Substitutions in a minibinder against the metalloprotease VDBG_01143

The binder covers one face of a helix in VDBG_01143, an extracellular metalloprotease from Sordariomycetes. Small and nonpolar residues run along this face, with charged side chains at its edges.

Target sequence: MLFKSLFVAAATAVGVSGHVAREAPRTFGCGTHEPSAEHVGMSKVLAAQEARVLESGNLTARATINVNVYFHVVAASQTVANGYLTDKMVTDQIAVLNRDFAPHDVAFRLAGTDRTVNTGWARDSNEIAMKRALRKGTYKDLNLYTQVSLTDNALGYAYFPTSGATSGSTTFIRDGVSIKAQTVPGGSQAGFNLGKTGTHEVGHWLGLYHTFQGGCTGSGDQVSDTPAQASFSSGCPIGRDSCPGQAGLDPIHNYMDYSDDSCYEEFTPGQDARIHSFWTTYRA

Starting binder, 68 residues: VREELSEEEKREFIEELREAFGEEFDRVKTAEDFEAFFDKYAIEIYEENPEAYLQAVGHFEEFEPYLR

In silico complex, binder last:
């Protein structure tokens, strides 16, 4: 009797790891590069200007940022499973962007959708060739690419607003947002299928850094109202405080963390101001 | 993309800041002081010399020898 119970208990303990996690990725996995020294330097200038405006009390109304979106569906075949998103999935992703950015006076209009079947492009094996072929509009327009998989198994990546984006330059051609197709609303990417990967990467495209940039010390994400954060979040760790020597809990609900889609709730007023500052500086 | 400032260019930039800010800059003695100074006067330094400003950000320790 004791041998049976001990043997069964040991076998049960070994089997726990065999109950494989769902298809959800273990972490968000953003492929956006760290900001350059130039970009960080401009963030410091913009932060100082934003603070002076706030102190002056001169809070004049600002224009809405109206973004035209060219949506590029890049698939391995003509199936949804292989990235061939439906029109509904495309329009639902734009609706998520509009909902998440409307409090911050940024609006998105679907200016065009195209669909390309190309297995190399769908797996992010030829980024510049794909973007040279597909991108439309000017530097103020968002080119949004949905692909089957991205480099290093990222869920998304983007390029920051920067100088030197002249027509025909590599900076201009590569600009935009790439996301894994199954992260759009109704996609199969468990934990990351409410369209917030798009929101996060568009945050970078508008000039925002990760909330955990710089950890508990240093410059941080250059936004004064995002609490310091030592490392990214996973899931929705309510009450997490990775920088206990500093005021505020980890900003796990901020779109620029790595929380699950259902955990995301906000950009801050400081991030809002920064979005508009970068827009005026580089994209308008 | 700008390459790093030469040692001569770093020295010249420090002298420009001393001339522009006087006693306010004379208190800057460490890389930490220099970073704090940049945070306080970011707009003014950037408008004076945008290229040197952008090259100095993230490299404040490289200027410490010239802050005496």
């Amino acid at each position: 009797m004791l041998f049976k119970s001990l043997f069964v208990a040991a076998a049960t303990a070994v089997g726990v790891s065999g109950h494989v996690a769902r298809e959800a990725p273990r972490t968000f996995g953003c492929g956006t590069h760290e900001p350059s020294a130039e970009h960080v330097g401009m963030s410091k200038v913009l932060a100082a200007q934003e603070a002076r405006v706030l102190e002056s009390g001169n809070l004049t109304a600002r224009a809405t940022i109206n973004v035209n979106v060219y949506f590029h569906v890049v698939a391995a075949s003509q199936t949804v499973a292989n990235g061939y998103l439906t029109d509904k999935m495309v329009t639902d992703q734009i609706a998520v962007l509009n909902r998440d950015f409307a409090p911050h006076d940024v609006a998105f209009r679907l200016a065009g959708t195209d669909r390309t079947v190309n297995t190399g492009w769908a797996r992010d094996s030829n980024e510049i060739a794909m973007k040279r072929a597909l991108r439309k509009g000017t530097y103020k327009d968002l080119n949004l690419y949905t692909q089957v998989s991205l480099t290093d198994n990222a869920l998304g990546y983007a390029y920051f607003p920067t100088s030197g984006a002249t027509s025909g330059s590599t900076t201009f051609i590569r600009d935009g947002v790439s996301i894994k197709a199954q992260t759009v609303p109704g996609g199969s990417q468990a934990g990351f299928n409410l369209g917030k990967t798009g929101t996060h990467e568009v945050g970078h495209w508008l000039g925002l850094y990760h909330t955990f940039q710089g950890g508990c010390t240093g410059s941080g994400d250059q936004v004064s109202d995002t609490p310091a954060q030592a490392s990214f979040s996973s899931g929705c760790p309510i009450g997490r405080d990775s920088c206990p020597g500093q005021a505020g809990l980890d900003p796990i609900h901020n779109y620029m963390d790595y929380s699950d889609d259902s955990c995301y709730e906000e950009f801050t007023p400081g991030q809002d101001a920064r979005i508009h500052s970068f827009w005026t500086t580089y994209r308008a | 993309v700008r390459e790093e400032l030469s040692e001569e260019e770093k020295r010249e930039f420090i002298e420009e800041l001393r001339e522009a800010f006087g006693e306010e800059f004379d208190r800057v003695k460490t890389a930490e002081d220099f970073e704090a100074f940049f945070d306080k006067y970011a707009i003014e330094i950037y408008e004076e010399n945008p290229e040197a400003y952008l090259q100095a950000v993230g490299h404040f320790e490289e200027f410490e020898p010239y802050l005496r």

Every structure and binding effect here comes from computation, and none is measured. Each candidate makes substitutions in the current lead, the best binder so far, and is compared with it.

1. What is the expected effect of changing tyrosine 46 to isoleucine, tyrosine 53 to isoleucine, leucine 54 to phenylalanine and valine 57 to alanine? Prediction: Much weaker binding. The original side chains together cover target Glu38, Gly41, Met42 and Val45. The candidate cannot be placed reliably, perhaps because so much of its nonpolar surface is reshaped at once.

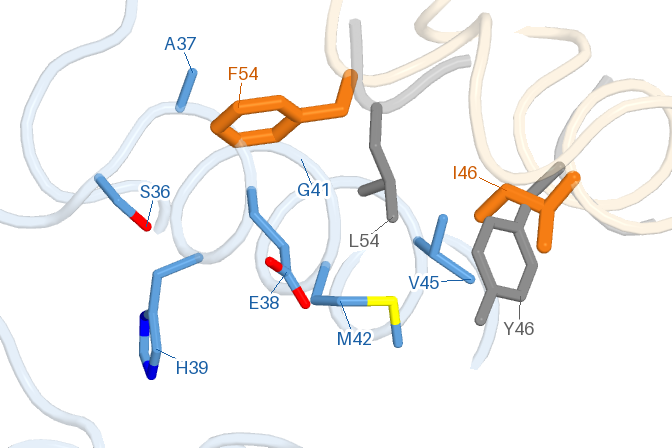
Leucine 54 to phenylalanine and tyrosine 46 to isoleucine are overlaid on the earlier pose, with old side chains gray, new ones orange, and target residues, including Glu38, Met42 and Val45, blue. Dashes in these pictures mark polar contacts in a single prediction; the discussion ignores those that don't recur across predictions.

2. Does changing tyrosine 53 to asparagine and valine 57 to tyrosine improve recognition of the target? Prediction: No, it worsens greatly. Both original residues rest against target Gly41, and binder Tyr53 also hydrogen-bonds to its backbone and touches target Val45. No dependable arrangement emerges. Asparagine may be too short and polar here, or the new tyrosine too bulky.

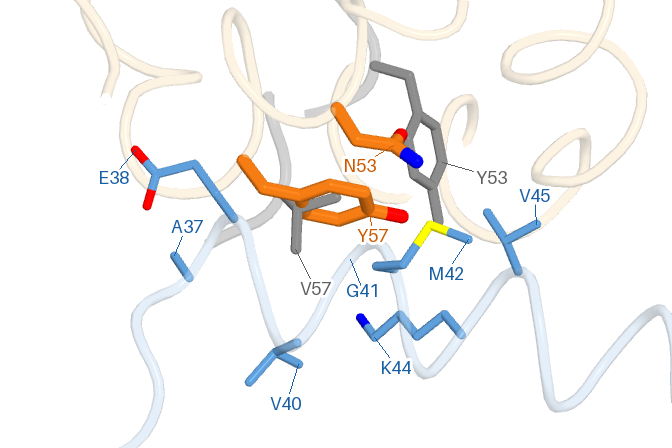
Valine 57 to tyrosine and tyrosine 53 to asparagine appear beside target Gly41, Lys44 and Val45.

3. Would changing aspartate 39 to phenylalanine and glutamate 44 to glutamine leave binding unaffected? Prediction: No, it would drop sharply. Binder Asp39 forms a salt bridge with target Lys44, as binder Glu44 does with target Arg52. The candidate's placement is uncertain, but neutral replacements cannot keep either charge pair, a plausible reason for the loss.

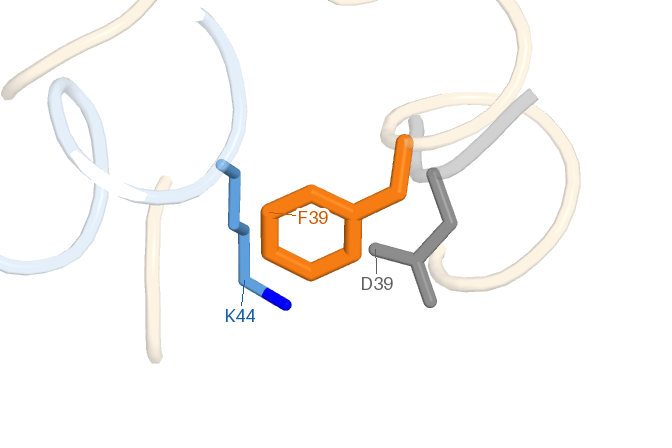
Aspartate 39 to phenylalanine is overlaid on the earlier pose near target Lys44.

4. Would changing lysine 29 to arginine and tyrosine 53 to phenylalanine make binding weaker or stronger? Prediction: Much stronger, and both substitutions enter the current lead. Without the hydroxyl, binder Phe53 loses the hydrogen bond to target Gly41, but it still lies against Gly41 and Val45 and now reaches Lys44. Binder Glu35 gains a salt bridge to target Lys44, contact with Gly218 and a hydrogen bond to the Ser219 backbone. Binder position 29 has no lasting contact before or after, so a better-seated ring is the likelier cause, though neither substitution is tested alone.

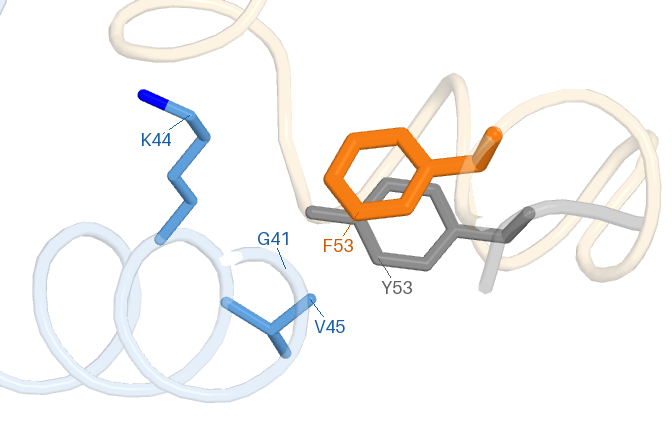
Tyrosine 53 to phenylalanine appears with target Gly41, Lys44 and Val45.

5. What should we expect from changing aspartate 39 to tyrosine, alanine 42 to tyrosine, leucine 54 to tryptophan and valine 57 to leucine? Prediction: Greatly diminished binding. In the current lead, Ala42 sits against target Lys44 and Val45, while binder Asp39 bonds with target Lys44 and Ser219. Every replacement is larger, so crowding and the lost charge may explain why no clear complex emerges.

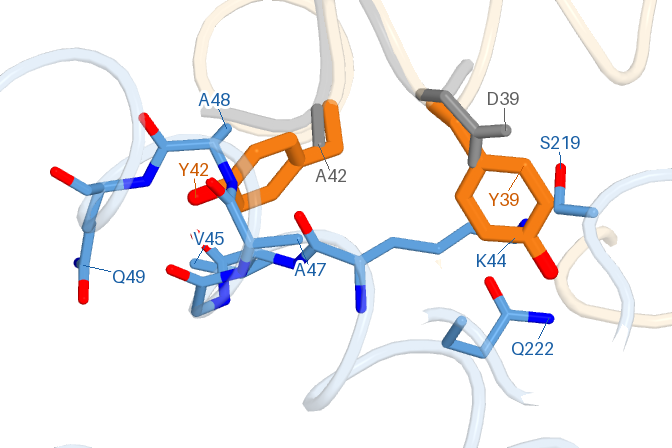
Alanine 42 to tyrosine and aspartate 39 to tyrosine are overlaid on the earlier pose near target Lys44, Val45 and Ser219.

6. Is recognition improved by changing isoleucine 43 to valine and tyrosine 46 to isoleucine? Prediction: No, it becomes far worse. Binder Ile43 lies against target Ala48, Gln49 and Arg52, and binder Tyr46 covers target Met42 and Val45. The new contacts are uncertain, but these smaller side chains may fall short of the helix despite being nonpolar.

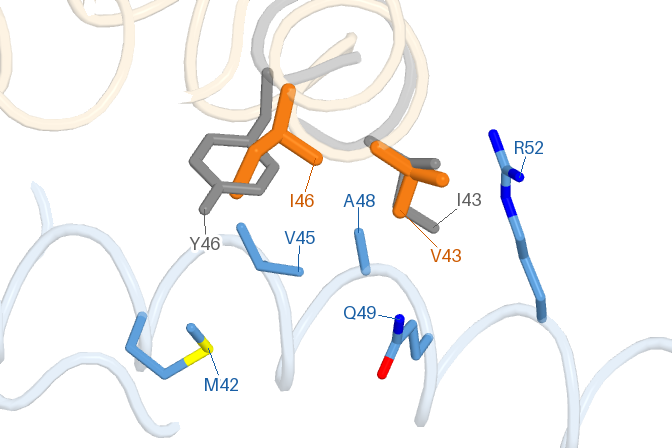
Isoleucine 43 to valine and tyrosine 46 to isoleucine appear with target Met42, Val45, Ala48 and Arg52.

7. Is binding unaffected by changing valine 1 to methionine, lysine 10 to arginine and phenylalanine 25 to isoleucine? Prediction: No, it rises, and all three substitutions are carried forward. These positions, at the binder's amino terminus and in its first two helices, make no persistent target contact in either design. The contacts do not explain the gain.

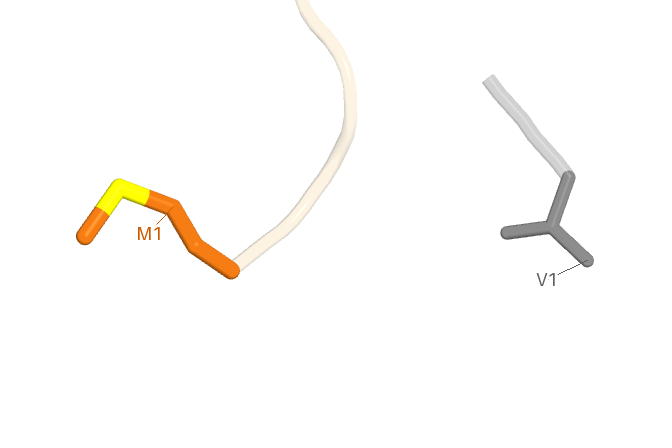
Valine 1 to methionine is shown with the old binder overlaid on the new pose and no target residue near enough to draw.

8. Would changing arginine 2 to phenylalanine and tyrosine 46 to methionine weaken binding or strengthen it? Prediction: Weaken it greatly. Binder Met46 keeps the contact with target Val45 but misses Met42, suggesting that the ring's breadth matters. Binder Arg2 only grazes target Ala37 and Glu38, and its replacement finds no steady partner. The binder also loses its Glu35 hydrogen bond to target Ser219, its Val57 contact with target Ala37 and its Phe60 contact with target Lys44.

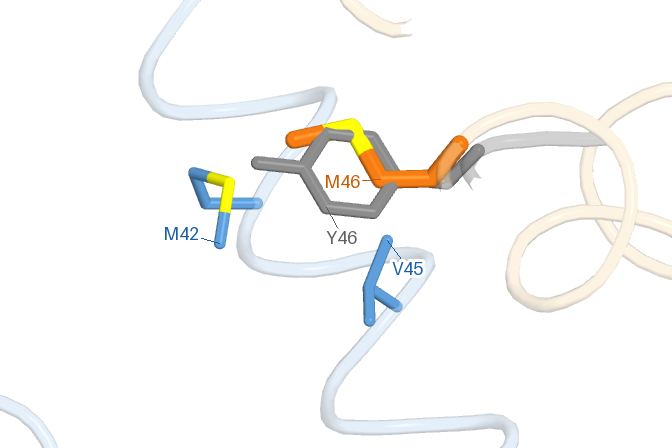
Tyrosine 46 to methionine appears beside target Met42 and Val45.

9. What is the expected effect of changing arginine 2 to aspartate, glutamate 35 to aspartate and aspartate 39 to proline? Prediction: A large loss of binding. Binder Glu35 and Asp39 both engage target Lys44 and Ser219, whereas the candidate has no reliable placement. The shorter Asp35 may not reach, and proline removes a charge and could distort the binder's third helix.

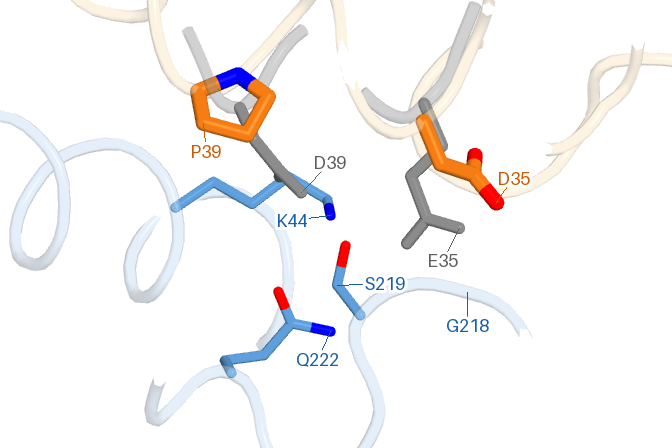
Glutamate 35 to aspartate and aspartate 39 to proline are overlaid on the earlier pose near target Lys44 and Ser219.

10. Does changing aspartate 39 to glycine, leucine 54 to serine and valine 57 to serine improve recognition? Prediction: No, it worsens severely. Binder Leu54 covers target Glu38, Gly41 and Met42, and binder Val57 meets target Ala37, Val40, Gly41 and Lys44. The new interface is unresolved. Small, polar serines probably replace this packing poorly, and glycine cannot form Asp39's salt bridge.

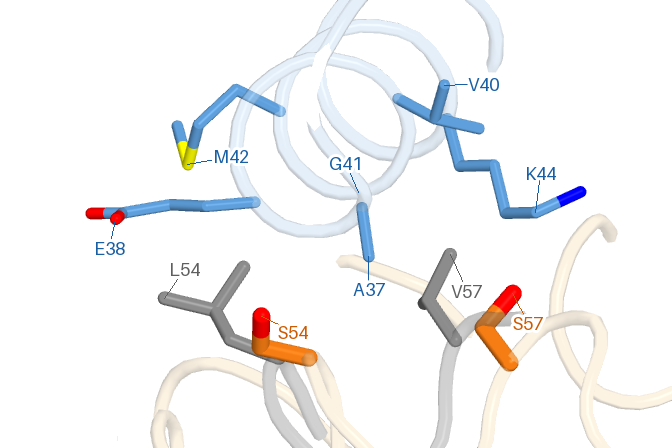
Valine 57 to serine and leucine 54 to serine are overlaid on the earlier pose near target Ala37, Glu38 and Gly41.

11. Would binding stay the same after changing isoleucine 43 to tryptophan and valine 57 to tryptophan? Prediction: No, it would fall steeply. The original residues sit at opposite ends of the covered face, near target Ala48 and Ala37 respectively. No convincing fit emerges, possibly because the large rings hold the binder away from the helix.

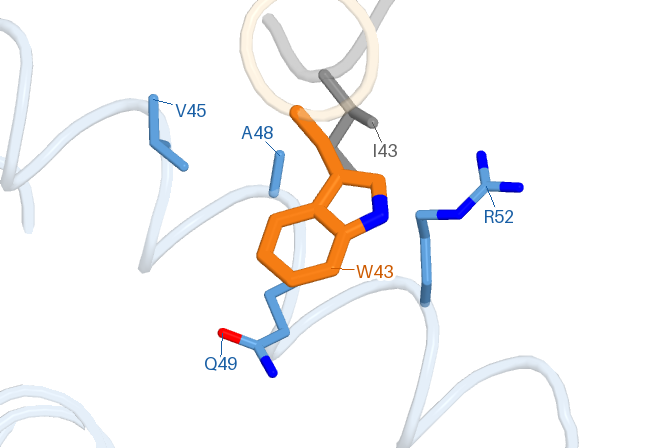
Isoleucine 43 to tryptophan appears with target Val45, Ala48, Gln49 and Arg52.

12. Is binding weaker or stronger after changing glutamate 44 to asparagine, tyrosine 46 to methionine and leucine 54 to lysine? Prediction: Far weaker. The binder gives up the acid paired with target Arg52 and the ring over target Met42 and Val45, and adds a charge where leucine packed. With its placement uncertain, any of these could contribute.

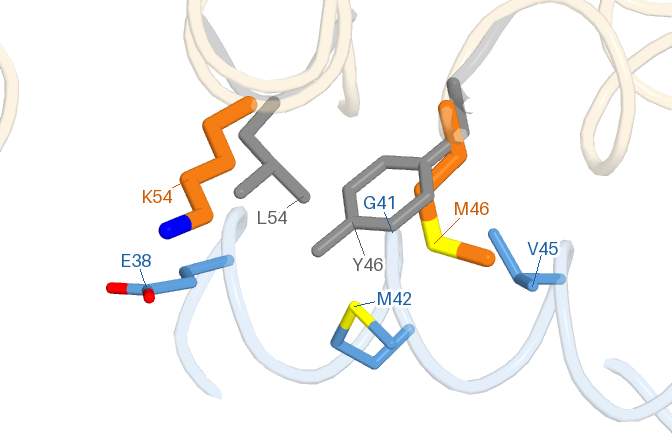
Leucine 54 to lysine and tyrosine 46 to methionine are overlaid on the earlier pose near target Glu38, Met42 and Val45.

13. What should we expect from changing glutamate 35 to aspartate and phenylalanine 53 to isoleucine? Prediction: Much reduced binding. Binder Glu35 reaches target Lys44 and Ser219, and binder Phe53 lies over target Gly41 and Val45. The replacements preserve charge and nonpolar character yet yield no trustworthy complex, suggesting that length or shape also matters.

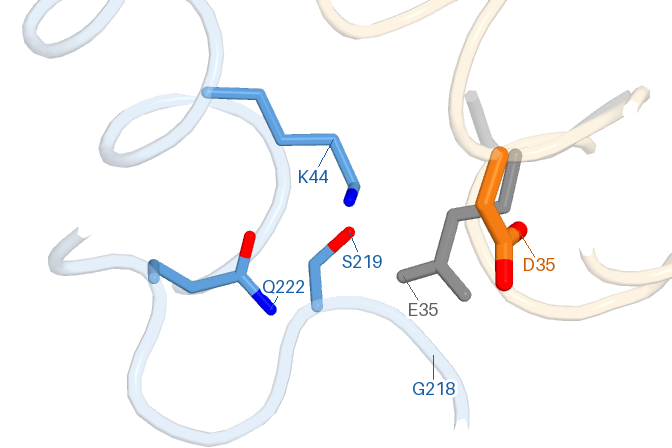
Glutamate 35 to aspartate is overlaid on the earlier pose near target Lys44, Gly218 and Ser219.

14. Does changing alanine 42 to leucine and isoleucine 43 to alanine give better recognition? Prediction: No, far poorer. Leucine may crowd target Lys44 and Val45 where alanine fits, while the new alanine may leave a gap beside target Ala48, Gln49 and Arg52. The modelled arrangement is too uncertain to confirm either.

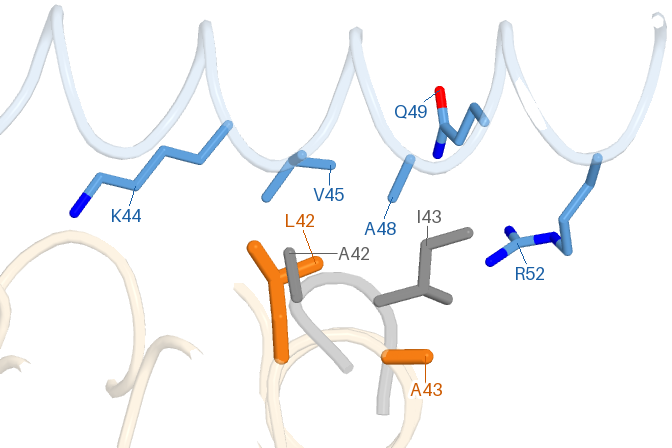
Alanine 42 to leucine and isoleucine 43 to alanine appear beside target Lys44, Val45, Ala48 and Arg52.

15. Would changing methionine 1 to lysine, phenylalanine 38 to leucine, isoleucine 45 to valine and glutamine 55 to leucine leave binding unaffected? Prediction: No, it would rise, and this candidate becomes the current lead. None of these positions contacts the target consistently, before or after. Elsewhere, binder Asp39 and Phe53 gain packing against target Lys44, and binder Lys40 gains a backbone hydrogen bond to target Arg52. Binder Val57 and Phe60 lose contact with target Lys44, and Val57 also leaves target Gly41. The substitutions may act indirectly, by adjusting how the helices sit.

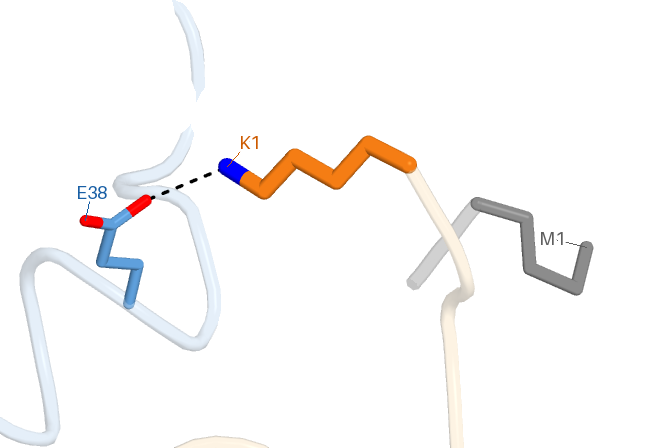
Methionine 1 to lysine appears near target Glu38, with the old binder overlaid on the new pose.

Candidate 15, which builds on candidates 4 and 7, is the best overall and is predicted to bind far better than the starting design.

Final sequence: KREELSEEERREFIEELREAFGEEIDRVRTAEDFEAFLDKYAIEVYEENPEAFLLAVGHFEEFEPYLR

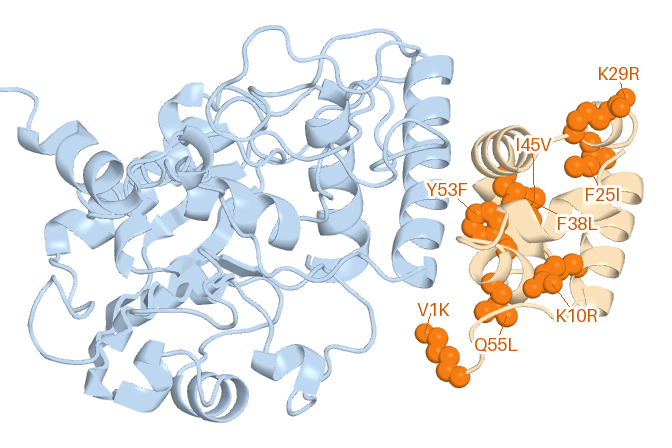
The final complex shows the target in pale blue, the binder in pale orange, and side chains that differ from the start as orange spheres.

What does this target want from a binder? The predictions favor close nonpolar packing along its helix. Binder Tyr46 covers target Met42 and Val45, and binder Phe53 lies over target Gly41, whose lack of a side chain probably leaves room for a ring. Around these, the binder does best with a small Ala42 and medium-sized aliphatic Ile43, Leu54 and Val57.

At the edges, the predictions favor acids: binder Glu35 and Asp39 for target Lys44 and the loop residue Ser219, and binder Glu44 for target Arg52. They disfavor candidates that remove or shorten these acids, replace the rings with nonaromatic side chains, or make the packing residues larger, smaller or polar. Substitutions outside the contact surface can improve predicted binding. Since every candidate combines several substitutions, each single-position preference remains an inference.